Client: The target is a glycoside hydrolase from Bacteroidales: MKSIYRILSLLLVCLLAQSCGDYPLDDNNLLITDSELCYISNFELRGPDDRNVLVETNIPDVEGDGTVITAVAKFGTNLKHVKPHCSVAKDCILTPSMGGWIDFSQSRQYTVISGNRQVKRTYTITVSLQGE

The starting minibinder is: MRYLRMKMKAERFYRHLRQPQLNLEEIGVDFKNEKEQEIERDGDILEVYIPLKPEKPSSAEDVIDHLKGVYYEDDEYEDDEFEVEEQ

Predicted complex (target, then binder):
Amino acid sequence: MKSIYRILSLLLVCLLAQSCGDYPLDDNNLLITDSELCYISNFELRGPDDRNVLVETNIPDVEGDGTVITAVAKFGTNLKHVKPHCSVAKDCILTPSMGGWIDFSQSRQYTVISGNRQVKRTYTITVSLQGE
Amino acid sequence: MRYLRMKMKAERFYRHLRQPQLNLEEIGVDFKNEKEQEIERDGDILEVYIPLKPEKPSSAEDVIDHLKGVYYEDDEYEDDEFEVEEQ
Repeated sequence: MKSIYRILSLLLVCLLAQSCGDYPLDDNNLLITDSELCYISNFELRGPDDRNVLVETNIPDVEGDGTVITAVAKFGTNLKHVKPHCSVAKDCILTPSMGGWIDFSQSRQYTVISGNRQVKRTYTITVSLQGE
Repeated sequence: MRYLRMKMKAERFYRHLRQPQLNLEEIGVDFKNEKEQEIERDGDILEVYIPLKPEKPSSAEDVIDHLKGVYYEDDEYEDDEFEVEEQ
């Protein structure tokens, strides 16, 4: 009787150890985790000198439900030729890709998908020029 | 043939760098094709070589700018090295 309990305990520990630390992959070979976090926490636009051109950035609280990012670029910025950069919560994926030279003269949308793939938020990012 | 050379902590490569963005294939970077990746490991540091798709003639600057476009908020990424090399 006591040996059966030890065998069952060892089997249970082995099962728990097998399920710890391994995350399944999605169809894009990206890790699926248990995180429900889903937000953008930082946004920058960089000009040709690789410096941030934003003088104001309004990102919704990461604890809230907001999905509208607004920003103001310094006067004279060519919004048709800027490089965006953002930070996202751990384990998220962002689509479409961000980076490189793009046109932010009109609003753009980016979707953040949580590590567990259960939470999705589509952000709208709108950039204006100073004095507008 | 052009290659993307990266040098970073293994944790960043497998969990953090590969994951923050979809659609990097549009600029010629394919993290899904592991058979063509060359990975050299020195302790916790990887040096990774990924062939760039020749049908996507993005500039070296454009490739690197996309790789640096999205980070996880709690990552340290100042020490990451990225280079586009010609074979």

Consultant: All structures and binding outcomes here are predictions from modeled complexes, not measurements.

Client: Binder L22 rests on target I93, E26 has no steady partner, and Y71 lies against target H85, its backbone bonded to C86 and V88. What does L22K/E26K/Y71F do to affinity?

Consultant: It sharply reduces predicted affinity, and no reliable pose emerges. Lysine may suit the greasy I93 poorly, but the three swaps cannot be separated.

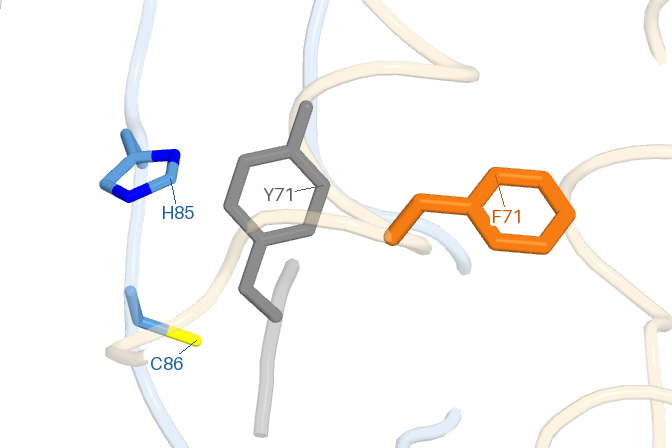
Y71F near target H85 and C86, with the old side chain gray, the new one orange and target residues blue. Throughout, dashed lines are the polar contacts of just the one model drawn; only those that persist from model to model count as bonds in the text.

Client: Q19 leans on target L31, and D65 forms a salt bridge with target K83. Is Q19D/D65E an improvement?

Consultant: No, it's a large predicted step backward, with no dependable pose. An acid beside leucine could be costly, as could lengthening the salt-bridging side chain.

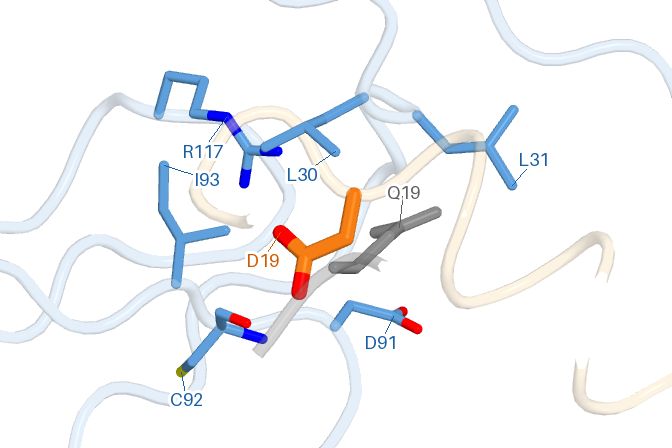
Q19D with target L31, D91 and I93.

Client: N23 hydrogen-bonds to target T95, E26 is free, and V70 nestles against target C86, V88 and L94. Does binding rise with N23D/E26M/V70I?

Consultant: No, predicted binding falls steeply and the placement is uncertain. Aspartate lacks asparagine's hydrogen-bond donor, and isoleucine may crowd the patch.

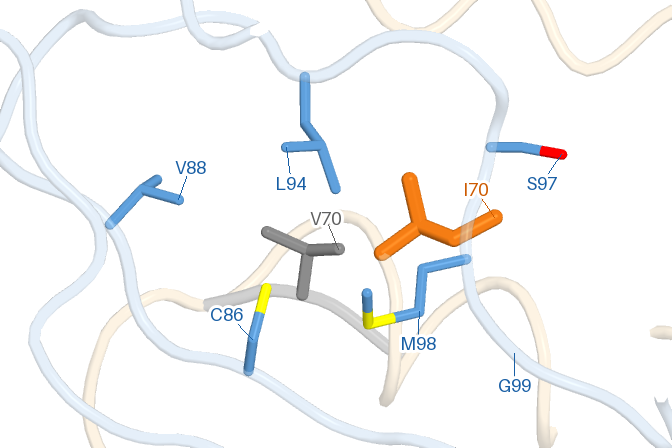
V70I with target C86, V88 and L94.

Client: R15 pairs with target D91, P20 grazes target C92 through L94, and D65 pairs with target K83. Would R15P/P20E/D65E help or hurt?

Consultant: It hurts badly in the prediction, leaving no trustworthy pose. Proline removes the charge facing D91 and probably disrupts the first helix.

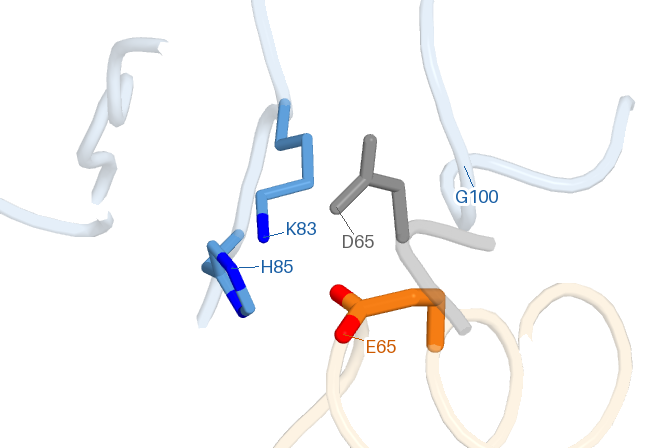
D65E with target K83, H85 and G100.

Client: What does Q19Y/P20Q/D75E do to affinity? Q19 touches target L31, P20 skims target C92 through L94, and D75 has no regular contact.

Consultant: It raises predicted affinity and becomes the baseline. Y19 covers target L25 and L31, Q20 bonds to the target's D91 backbone, and E75 stays free. Added nonpolar contact and a polar group that proline lacks could both contribute.

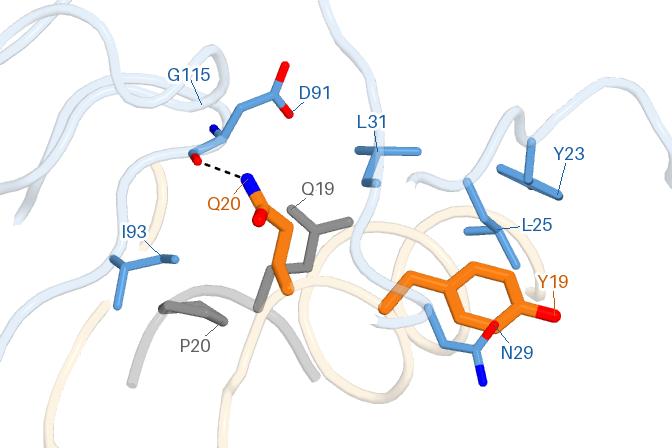
Q19Y/P20Q with target L25, L31 and D91.

Client: Q37 has no lasting contact, while D62 and D74 brush target G100 and K90, respectively. Does Q37E/D62E/D74K improve on the baseline?

Consultant: No, it's predicted to be on par, so the baseline stays. None of the new residues engages steadily, suggesting these positions are peripheral.

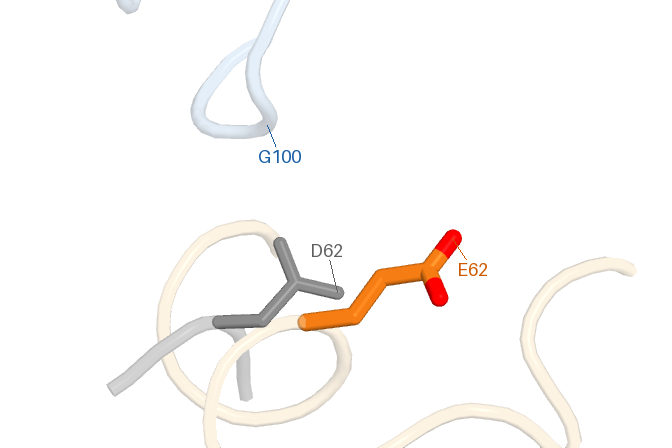
D62E near target G100.

Client: Y19 sits on target L25 and L31, and D62 skims target G100. Does binding rise after Y19Q/D62E?

Consultant: Yes, predicted binding rises, and both swaps carry forward. Q19 bonds to the target backbone at L31 and D91 and rests on I93, while E62 has no steady partner. With Q20 now alongside, glutamine's amide seems to suit these exposed backbone groups better than a ring.

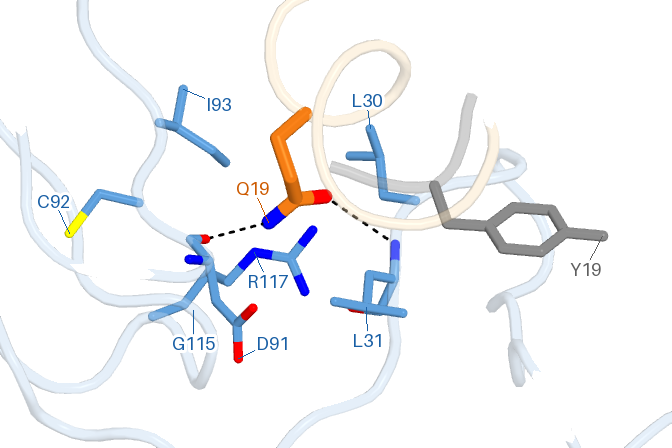
Y19Q with target L31, D91 and I93.

Client: Q19 holds those backbone bonds, D65 pairs with target K83, and K68's backbone bonds to target H85. Would Q19R/D65Q/K68R help or hurt?

Consultant: It hurts greatly in the model. R19 loses steady contact, Q65 touches K83 without a salt bridge, and R68 keeps its bond. Either loss could explain the drop.

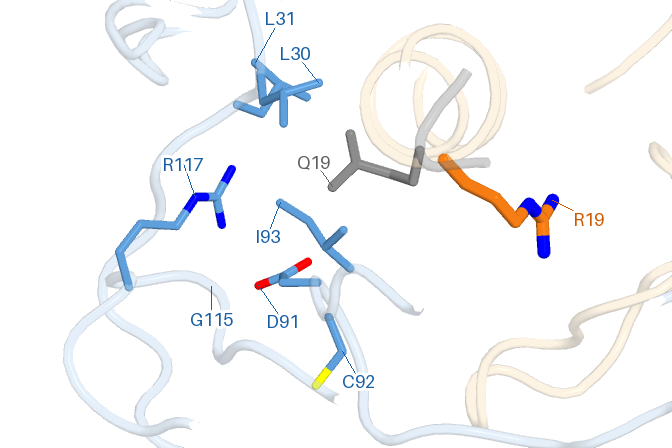
Q19R with target L31, D91 and R117.

Client: R15 touches target L31 and pairs with D91, near the like-charged K90. G69 bonds to the target's C86 backbone. What does R15D/G69Y do to affinity?

Consultant: It reduces predicted affinity. Y69 keeps the bond and reaches target S97 through G99, but D15 loses the salt bridge, and binder Q19, Q21 and N23 each lose a hydrogen bond. The added bulk apparently fails to offset a disturbed first helix.

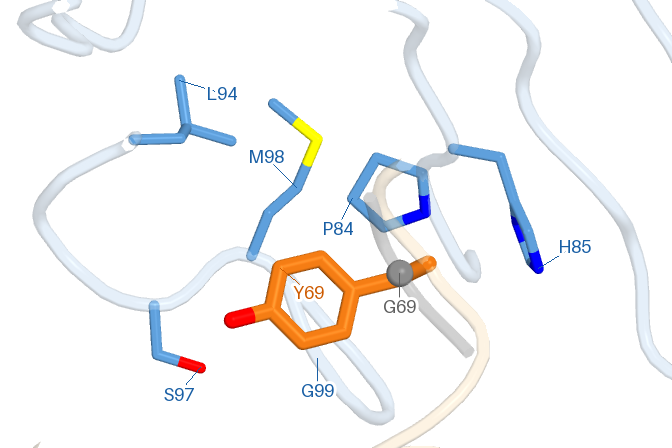
G69Y with target S97, M98 and G99.

Client: E11 contacts target Y23, and E34 grazes target N29. Y72 lies along target V88 and K90 through C92, bonding to C92's backbone. Is E11Y/E34S/Y72F an improvement?

Consultant: No, it's a predicted step backward. Y11 still touches Y23 but loses a backbone bond, S34 is free, and F72 loses C92. The missing hydroxyl is a plausible cause, though not an isolated one.

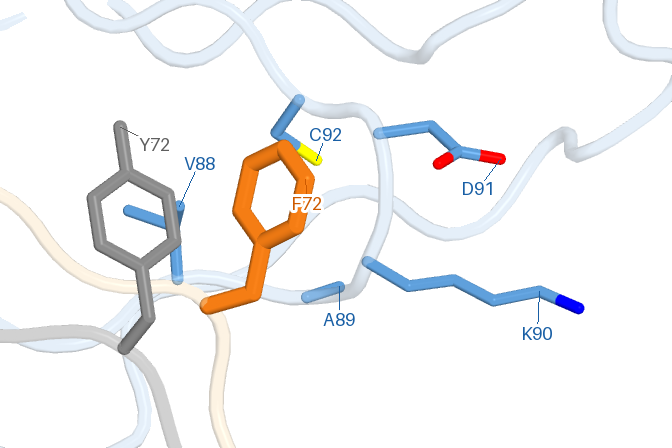
Y72F with target V88, D91 and C92.

Client: V70 rests on target V88 and L94, while E36 and E76 have no steady partners. Does binding rise after E36I/V70T/E76D?

Consultant: Yes, predicted binding rises, making this the baseline. T70, similar to valine in shape, keeps both contacts, and I36 and D76 stay free. Binder Q19 gains a bond to target R117, and Q20 one to the C92 backbone. The swaps' own contacts don't explain the gain.

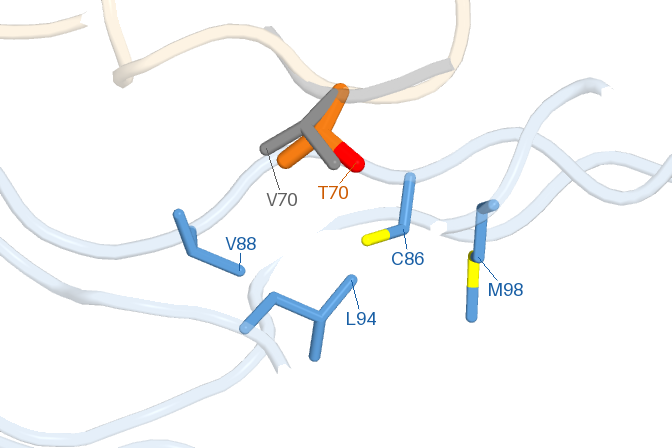
V70T with target V88 and L94.

Client: Q21 bonds to the target's N28 backbone and touches L30, E61 grazes target W101, and Y71 pairs with the target backbone at C86 and V88. Would Q21H/E61H/Y71F help or hurt?

Consultant: It hurts predicted binding severely. F71 keeps its backbone bonds, but both histidines make only glancing contact, and binder Q20 loses its bond to target C92. The first helix may have loosened.

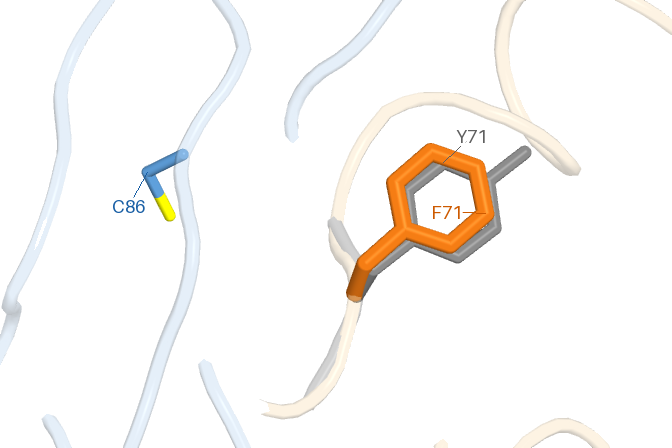
Y71F beside target C86.

Client: Q19 bonds to target L31, D91 and R117, Q20 to the target backbone at C92 and L94, and D65 to target K83. What does Q19F/Q20V/D65Y do to affinity?

Consultant: It greatly reduces predicted affinity, and no convincing pose remains. Stripping out both amides and the acid probably removes too many polar anchors.

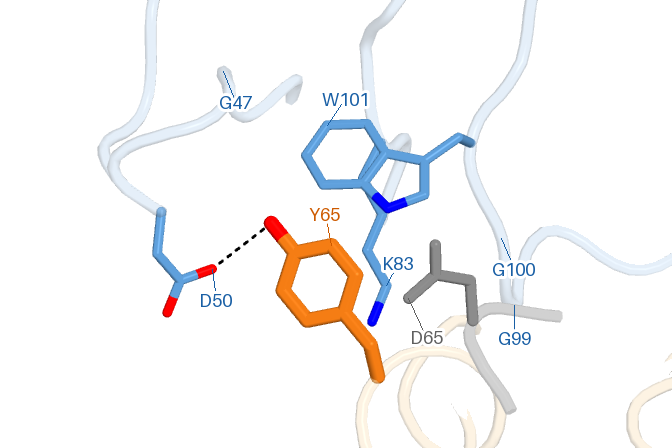
D65Y with target D50, K83 and W101.

Client: Q20 bonds to target C92 and L94, and G69 to target C86. Is Q20E/G69A an improvement?

Consultant: No, it's a major predicted step backward. E20 disengages, while A69 keeps its bond and touches target M98. Glutamate cannot donate hydrogen bonds to backbone carbonyls, a likely problem, though alanine may also crowd the site.

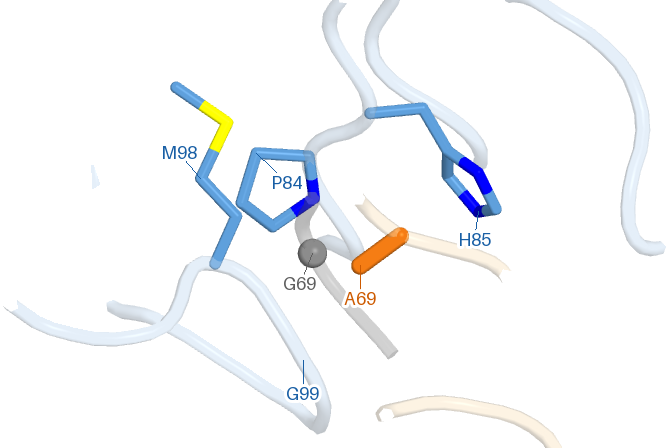
G69A with target H85, M98 and G99.

Client: Y14 rests on target Y23, Q20 bonds to target C92 and L94, and Y71 pairs with target C86 and V88. Does binding rise after Y14F/Q20R/Y71P?

Consultant: No, predicted binding plunges, with no credible pose. Proline lacks a backbone NH, so it probably breaks the strand pairing, and the Q20 amide is gone too.

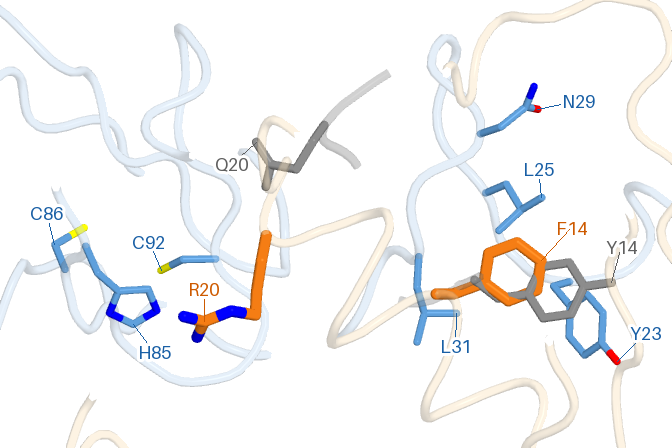
Y14F/Q20R with target Y23, L31 and C92.

Client: R15 pairs with target D91, Q20 bonds to target C92 and L94, and N23 to target L94 and T95. Would R15W/Q20R/N23S help or hurt?

Consultant: It hurts heavily in the model, and the pose shifts. W15 and S23 barely reach the target, R20 disengages, and binder E11 and Y14 leave target Y23. The helix seems to lose several anchors together.

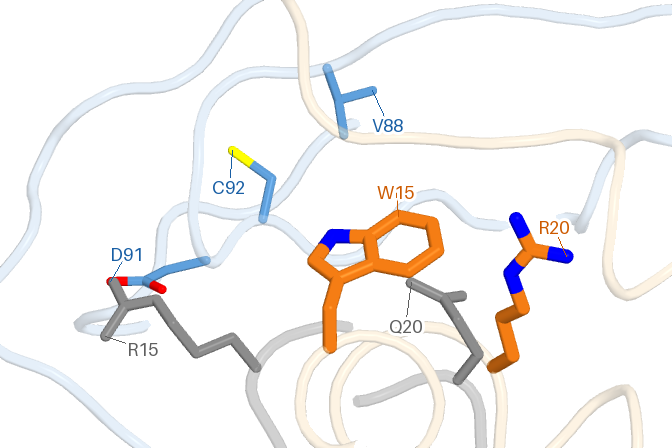
R15W/Q20R with target V88, D91 and C92.

Client: Which design comes out best?

Consultant: The one carrying P20Q/E36I/D62E/V70T/D75E/E76D, predicted to bind far better than the start, with a confident interface: MRYLRMKMKAERFYRHLRQQQLNLEEIGVDFKNEKIQEIERDGDILEVYIPLKPEKPSSAEEVIDHLKGTYYEDEDYEDDEFEVEEQ

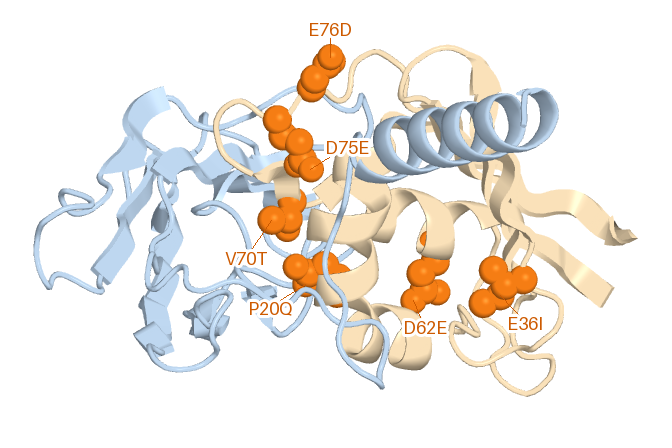
The final complex, with the target pale blue, the binder pale orange and side chains that differ from the start as orange spheres.

Client: What does this target want from a binder?

Consultant: The predictions favor two anchors, although grouped swaps leave individual roles inferred. One is binder residues 69 to 73, pairing with the target backbone at C86 and V88. It suits glycine at 69, compact threonine or valine at 70, tyrosines at 71 and 72, and E73 bonding to target Y39 and S41.

The other is the first helix, where neutral amides at 19, 20, 21 and 23 bond to exposed target backbone around N28, L31 and D91 through L94. Salt bridges from R15 to target D91 and from D65 to target K83 complete the grip.

The predictions argue against charges replacing those amides, proline at 15 or 71, added bulk at 69 or 70, and any tested replacement of D65, even glutamate. Peripheral positions such as 37, 62 and 74 appear more forgiving.